A single aspartate stood out among the leucines and small residues of a mostly helical site on the target, a STAS domain-containing protein from Streptacidiphilus. The binder designed against it was a 112-residue nanobody, numbered here sequentially along its chain. All structures and outcomes were computed rather than measured, so every effect on binding is a prediction.

Target sequence: MNHDQDRDRLSAPHSPGAGQPGTCTCETPPGGVLLYRLRGDHLGSIDFDKPLDGFRAVLVDFTDAGFFGSTALDALLGLRLDAQENGLPVHISAPPPLAARVLQLTGADTLFPRHASLDEALSALT

Starting nanobody: EVQLVESGGGLVQAGGSLRLSCVASGIEQDSPIKAWYRQPPGNERDWVATIFRRFGIYADSVKGRFTVSRDNAKNTLYLQMNSLEPEDTATYYCWDGGKMIWGQGTLVTVSS

The two are predicted to dock like this:
Amino acid sequence: MNHDQDRDRLSAPHSPGAGQPGTCTCETPPGGVLLYRLRGDHLGSIDFDKPLDGFRAVLVDFTDAGFFGSTALDALLGLRLDAQENGLPVHISAPPPLAARVLQLTGADTLFPRHASLDEALSALT
Amino acid sequence: EVQLVESGGGLVQAGGSLRLSCVASGIEQDSPIKAWYRQPPGNERDWVATIFRRFGIYADSVKGRFTVSRDNAKNTLYLQMNSLEPEDTATYYCWDGGKMIWGQGTLVTVSS
Repeated sequence: MNHDQDRDRLSAPHSPGAGQPGTCTCETPPGGVLLYRLRGDHLGSIDFDKPLDGFRAVLVDFTDAGFFGSTALDALLGLRLDAQENGLPVHISAPPPLAARVLQLTGADTLFPRHASLDEALSALT
Repeated sequence: EVQLVESGGGLVQAGGSLRLSCVASGIEQDSPIKAWYRQPPGNERDWVATIFRRFGIYADSVKGRFTVSRDNAKNTLYLQMNSLEPEDTATYYCWDGGKMIWGQGTLVTVSS
């Protein structure tokens, strides 16, 4: 039995983005990587709407993210389905402890190569 | 109070099939993400399958044999288990991602 999921999270957040409105911006660094940068708390869905044509990998970076809820995870899993249809891997970087926990509890962590930082992810992908 | 109640467990021969059900009772739905776990005797609880939308994600050990599905009108999560093997013997638990709660479990025993 995993009771950690029911713990109260009234404490100040560990993540630099916690308590901020959630945003998702898209960047195209060199090397054919489609980079989504998550910032702030993602309590709802995330729009991963960039066409995948012409890229060879997708990277979702959590460096500045805060809370990452199950509705946001559903959007991330949807992105993976779309990328899989196009033959593209989806990597994640720097998930904060709460986001990493949600990924583990749902088994979603088995679907995304994970990197400790954005720089490490970009080095691995380029 | 929201409760998850698993049923459908039992004794089955290797190669057989079972269908587990998990009924959510209480208020309403419910996150878009629900999952099945299992705890083999004397072991830790292991992830089995997750459903999001109508798509399933599966642990490698059960891919191709197990299918997760849901009936939102009945607030019920299903696990269809085919080609059962003795290593599938475990107590199976459903999990709800929105409330982050567990059911009480249903025992599946697969005999050789």

In the starting model, that aspartate, D74, formed a salt bridge with the binder's R53 and also touched P32 and F52. From CDR2, F52, F55 and I57 covered the target's L77, L81 and L111, while I33 of CDR1 lay against S70, L73 and T106. The binder's Y37, W47 and T50 made hydrogen bonds to the target backbone at L105 and T106, and W95 of CDR3 rested on both residues. Each mutant was compared with its parent, the best design up to that point.

T50S, in CDR2, likely left complex formation about as favorable as before. Like threonine, serine lay against the target's T106 and hydrogen-bonded to its backbone, while the binder's F52 reached T106 and F55 reached L77. The threonine methyl group seemed dispensable, but removing it brought no advantage, and T50 stayed.

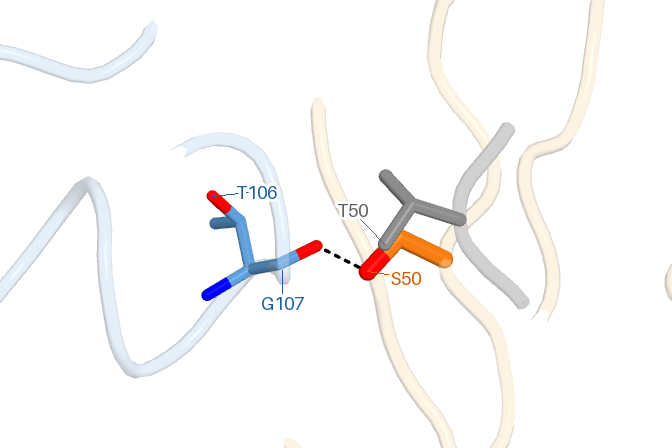
T50S beside target T106 and G107, with the old side chain in gray, the new one in orange and target residues in blue. Each close-up shows one of several predicted models, with close polar atoms joined by dashes; the text goes by what most predictions agree on, which may be fewer bonds.

With F52Y, predicted affinity for the target fell sharply. The parent's phenylalanine lay across the target's D74, L77 and L81, whereas the mutant could not be placed with confidence. The added hydroxyl may have been hard to accommodate at the tip of the ring, though there was no reliable structure to confirm this.

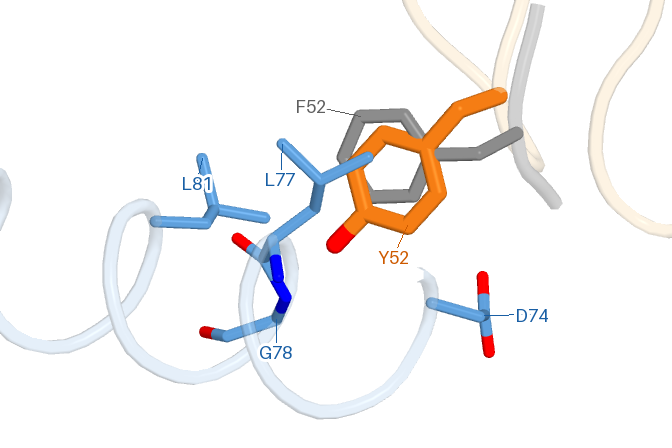
F52Y with target D74, L77, G78 and L81.

As a variant of the parent, F52H was expected to bind about equally well. Histidine kept contact with the target's D74 and L77 and hydrogen-bonded to both the side chain and the backbone of D74. It no longer reached L81, however, and the binder's W47 lost its hydrogen bond to T106. Gains and losses may have cancelled, and F52 was retained.

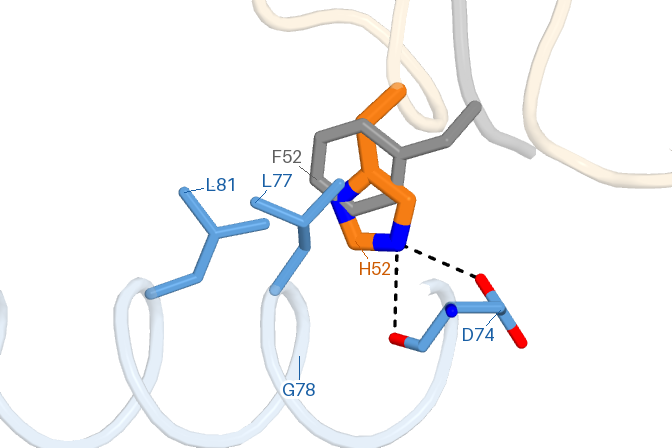
F52H with target D74, L77, G78 and L81.

Judged against the parent, R53H conferred diminished binding in the prediction. Arginine at this CDR2 position had formed the salt bridge with the target's D74, and the mutant yielded no dependable pose. Histidine is shorter and mostly uncharged at neutral pH, which probably made it a poor partner for the carboxylate.

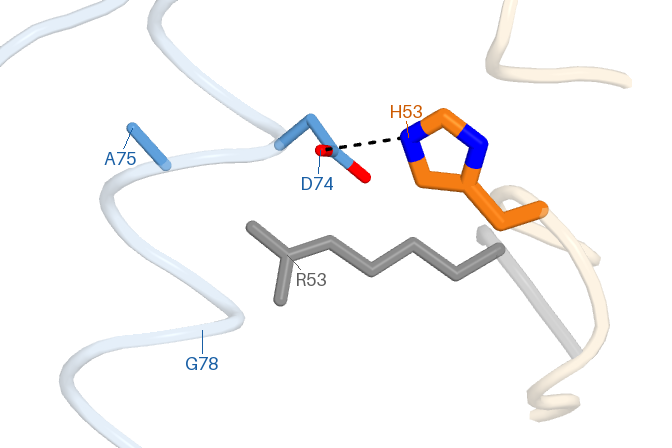
R53H with target D74, A75 and G78.

F55L likely disfavored complex formation. The phenylalanine ring had rested on the target's L81, and with leucine the binding arrangement became uncertain. Because both side chains are nonpolar, hydrophobicity alone did not appear to satisfy this position.

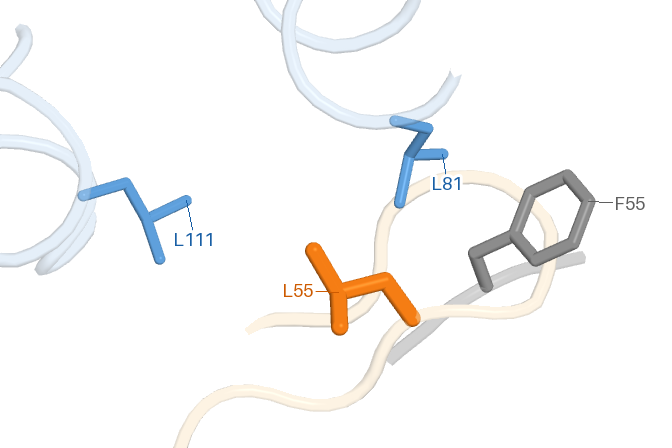
F55L with target L81 and L111.

In the case of I57V, computed affinity decreased. Isoleucine, in CDR2, had touched the target's L111, and no convincing complex emerged for the mutant. Valine keeps the branch near the backbone but is one carbon shorter, so it may have filled the space less well.

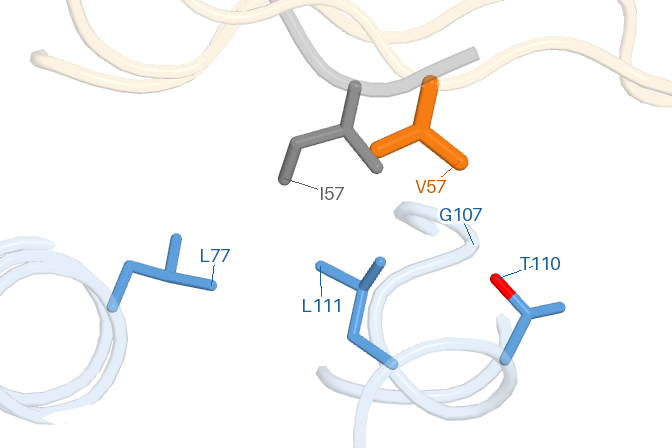
I57V with target L77, G107, T110 and L111.

F55K was predicted to be about as effective a binder as the parent. Lysine took over the contact with the target's L81, presumably through the hydrocarbon portion of its side chain. The position evidently tolerated a charged tip, but the parent remained unchanged.

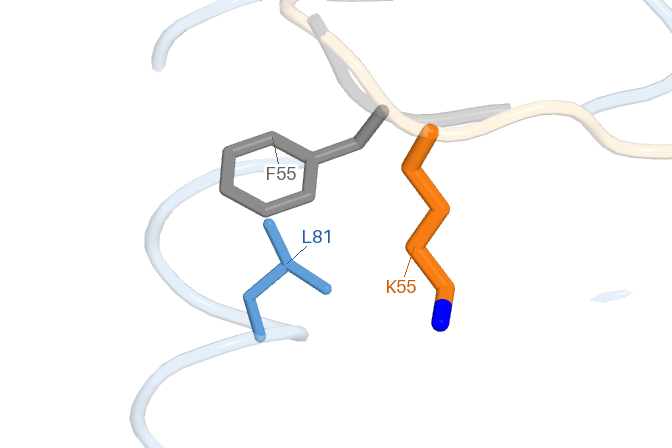
F55K with target L81.

Relative to the parent, F55H conferred greatly improved binding in the model. Histidine leaned on the target's L81 just as phenylalanine had, so that contact did not account for the gain. Taken with the leucine and lysine results, it suggested a partly exposed position suited to a flat ring with some polarity. This mutant became the parent.

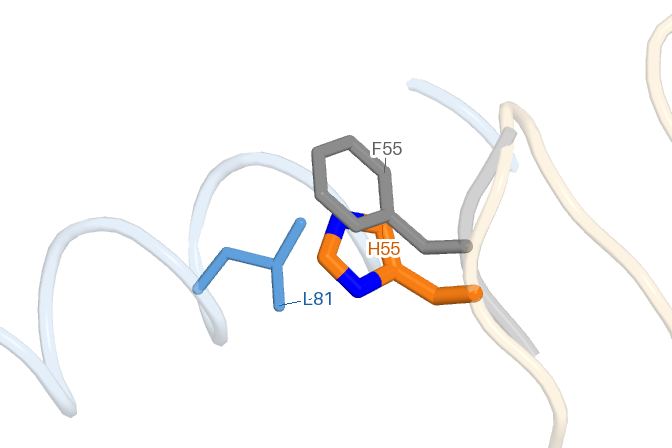
F55H with target L81.

M100D, in CDR3, likely had little effect on complex formation. Methionine had only grazed the target's L105, and aspartate only grazed R101. Although aspartate and arginine carry opposite charges, no salt bridge was seen, and the mutation was set aside.

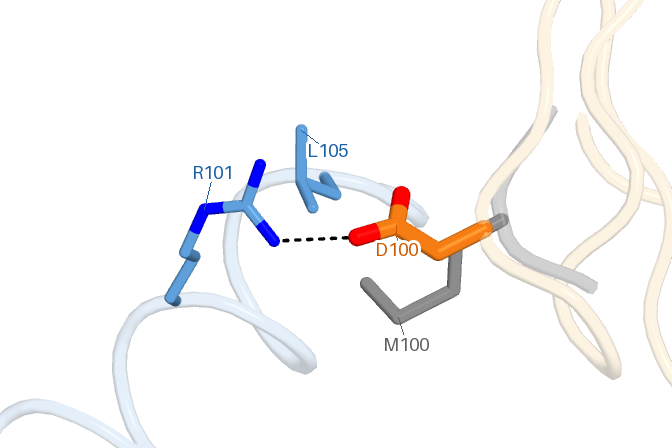
M100D with target R101 and L105.

When I33L was introduced into CDR1, expected affinity declined. In the current parent, isoleucine touched the target's S70, L73 and D74, whereas leucine reached only S70 and L73. The two side chains are isomers, so the position of the branch probably mattered for the fit against this helix. I33 was kept.

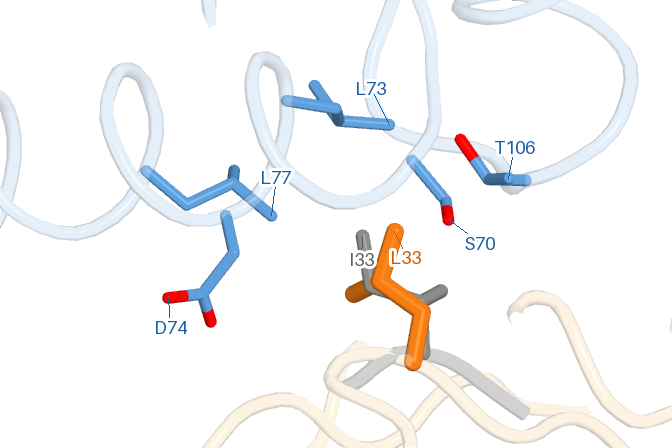
I33L with target S70, L73, D74, L77 and T106.

K99Y, another CDR3 variant, was modelled as binding about as well as the parent. Neither lysine nor tyrosine made lasting contact with the target. An aromatic ring presumably added little with no surface to rest on, and the mutation was not adopted.

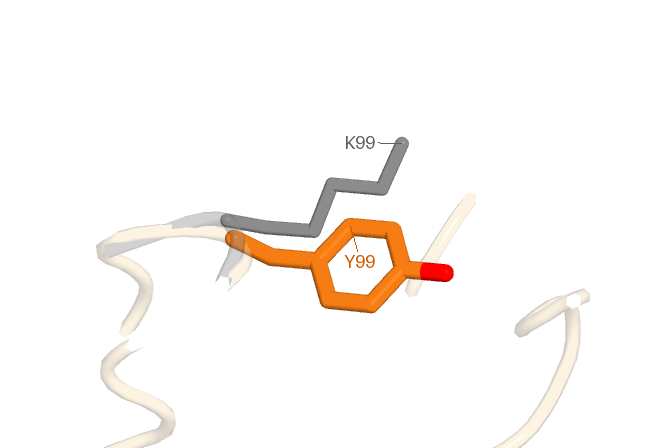
K99Y, with no target residue near enough to be drawn.

Compared with the parent, F52V gave much poorer predicted binding. Phenylalanine had spanned the target's L77 and L81, but valine touched D74 and L77 and fell short of L81. The nanobody also shifted on the target, and its R53 lost a hydrogen bond to the D74 backbone. Since histidine had given up L81 without a net penalty, the likely problem was losing the flat ring with no polar bonds in compensation.

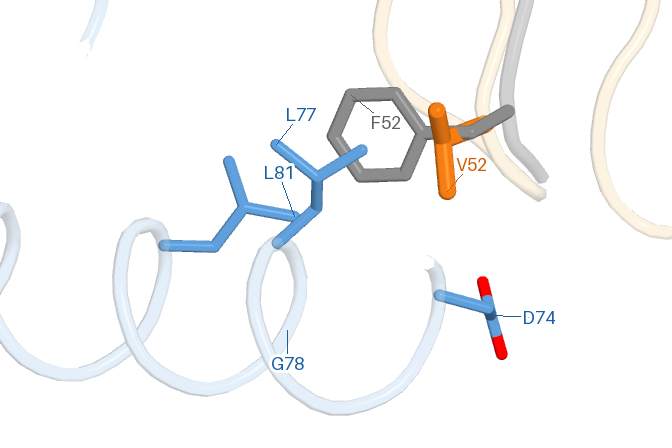
F52V with target D74, L77, G78 and L81.

G97L, in CDR3, likely favored complex formation. The glycine backbone had hydrogen-bonded to the target's S70. Leucine replaced that bond with side-chain packing on the same residue, and the binder's W95 picked up contact with L105. Burying more nonpolar surface probably outweighed the lost bond, and G97L joined F55H in the parent.

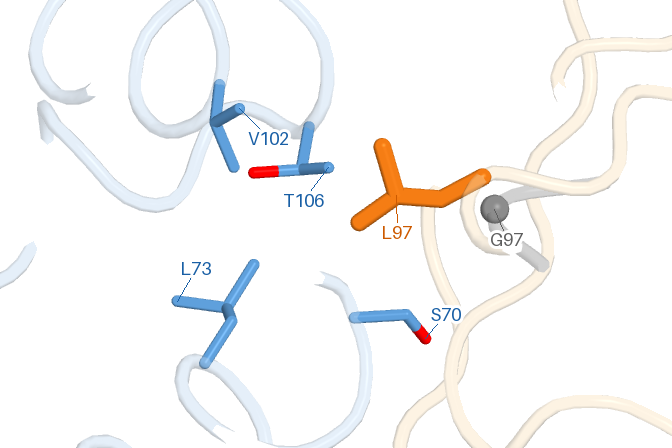
G97L with target S70, L73, V102 and T106.

With I57L, affinity for the target was predicted to drop. Leucine touched the target's A108 and L111, as isoleucine did in this parent, but the binder's I33 lost contact with S70. The local contacts offered no clear explanation. Together with the valine result, this suggested that both the length and the branching of isoleucine mattered, and I57 stayed.

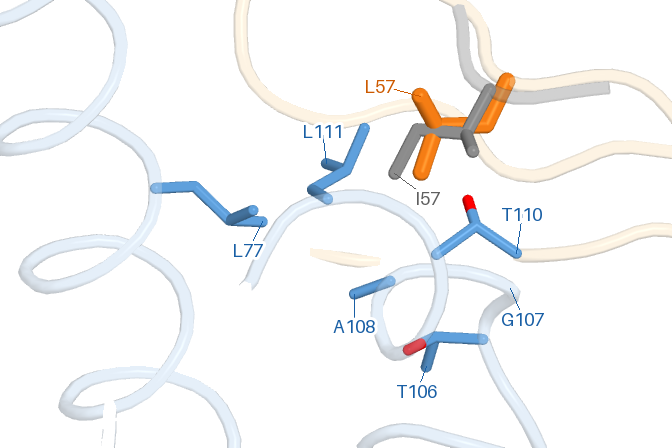
I57L with target L77, T106, G107, A108, T110 and L111.

F52W was computed to be a weaker binder than the parent. Tryptophan kept the target's L77 and L81, extended to D74 and G78, and hydrogen-bonded to D74, while the binder's Y37 gained packing on L105. However, I33 came away from S70, and R53 lost its bond to the D74 backbone. The larger ring seemed to win its contacts at its neighbors' expense, so F52 remained.

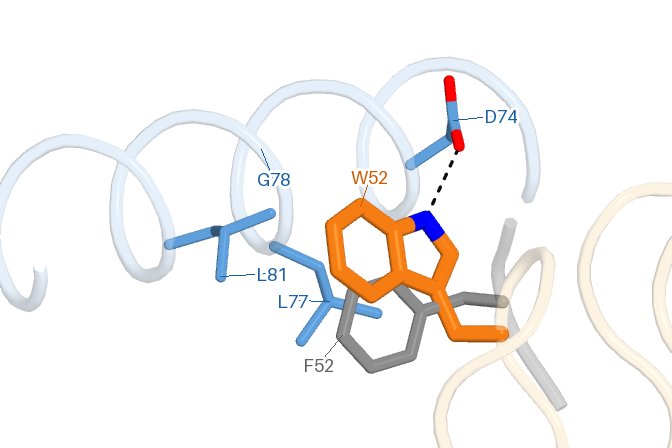
F52W with target D74, L77, G78 and L81.

Set against the parent, T50N severely diminished modelled binding. Threonine had sat against the target's T106 and hydrogen-bonded to its backbone, and the asparagine mutant had no trustworthy pose. Given that serine was tolerated, the position probably called for a short side chain bearing a hydroxyl, which the longer amide could not imitate.

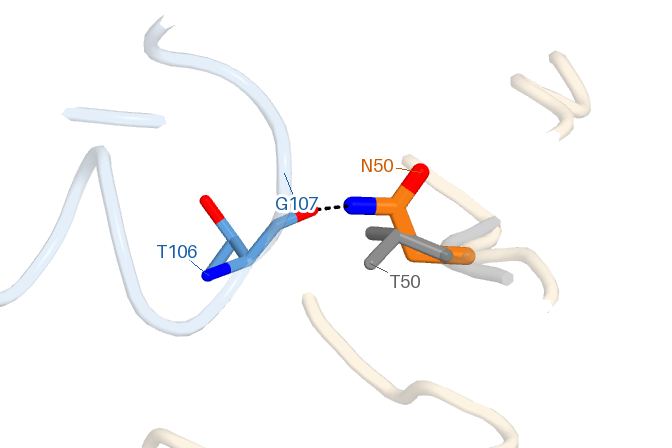
T50N with target T106 and G107.

M100D, now made in the parent carrying F55H and G97L, likely favored complex formation. Neither methionine nor aspartate held a steady contact with the target, so the contacts did not explain the gain. An effect on the CDR3 loop or on overall charge was possible. The mutation had appeared neutral before G97L was present, which suggested that its effect depended on the background. It was carried forward.

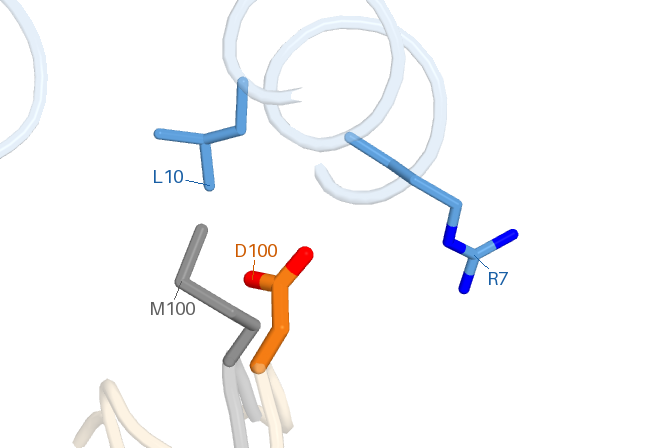
M100D with target R7 and L10.

In the case of G98A, expected affinity stayed about the same. Glycine and alanine both merely brushed the target's S70. An added methyl group at the margin of the interface apparently made little difference, and G98 was kept.

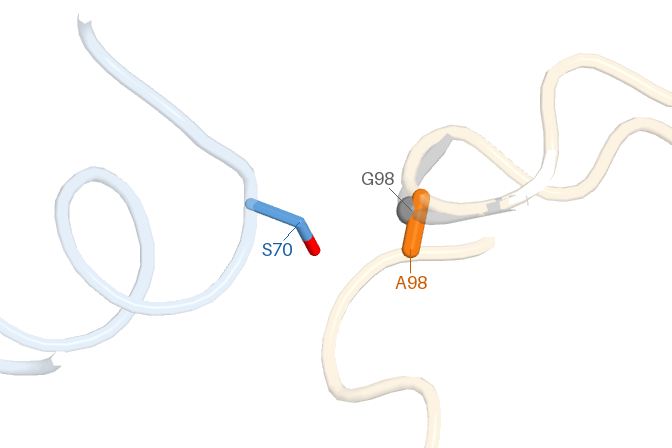
G98A with target S70.

As a variant of the parent, R53G was predicted to be a far weaker binder. Arginine had lain against the target's D74, bonded to its backbone and paired with its charge, whereas glycine scarcely reached it. A new contact between the binder's D100 and the target's H3 did not make up the loss. As with histidine, the likely cause was removal of the long, positively charged side chain, and R53 was retained.

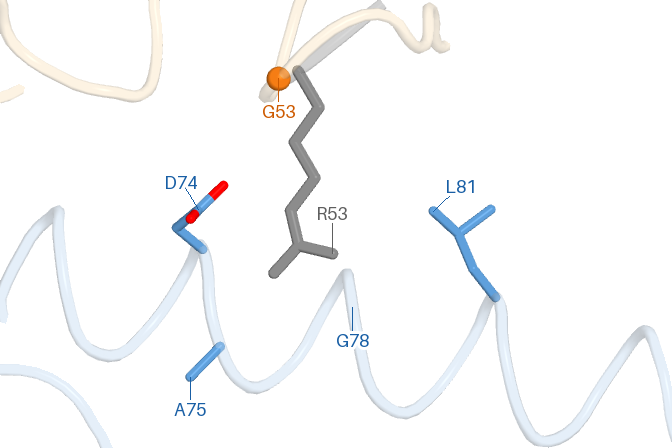
R53G with target D74, A75, G78 and L81.

The best design overall was F55H/G97L/M100D. It was predicted to bind far better than the starting nanobody, and its interface was modelled with confidence.

Final nanobody: EVQLVESGGGLVQAGGSLRLSCVASGIEQDSPIKAWYRQPPGNERDWVATIFRRHGIYADSVKGRFTVSRDNAKNTLYLQMNSLEPEDTATYYCWDLGKDIWGQGTLVTVSS

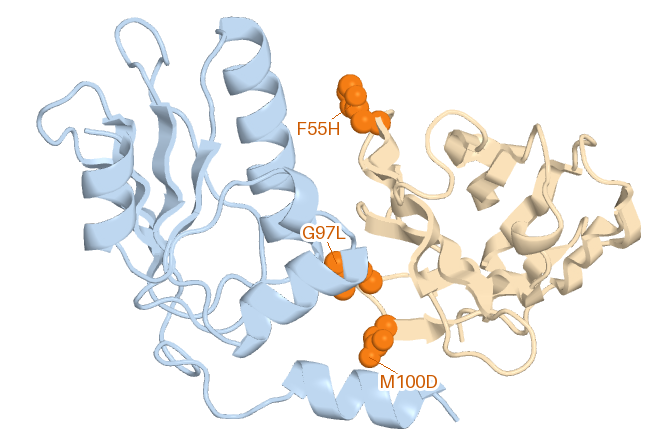
The final complex, with the target in pale blue, the binder in pale orange and side chains that differ from the start as orange spheres.

For this target, the predictions favored a binder that paired the charge of D74 and fitted closely over the nonpolar surface around it. Arginine at binder position 53 supplied the charge, and a short hydroxyl-bearing residue at 50, threonine or serine, bonded to the T106 backbone. Phenylalanine at 52 covered L77 and L81, with histidine a comparable alternative in the starting background. Isoleucine was preferred at 33, against S70, L73 and D74, and at 57, against A108 and L111. Histidine at 55 was the best partner tested for L81, and leucine at 97 lay against S70 and V102 in the final model. The binder's P32, Y37, W47 and W95 also contributed contacts but were never varied.

The predictions argued against replacing R53 with a shorter, uncharged residue, enlarging the ring at 52 or exchanging it for valine, and placing asparagine at 50 or leucine at 55. Even conservative aliphatic swaps at 33 and 57 were unfavorable. The mutations tested at 98 and 99 made little difference, while aspartate at 100 was favored only once leucine occupied 97, and without any steady contact with the target.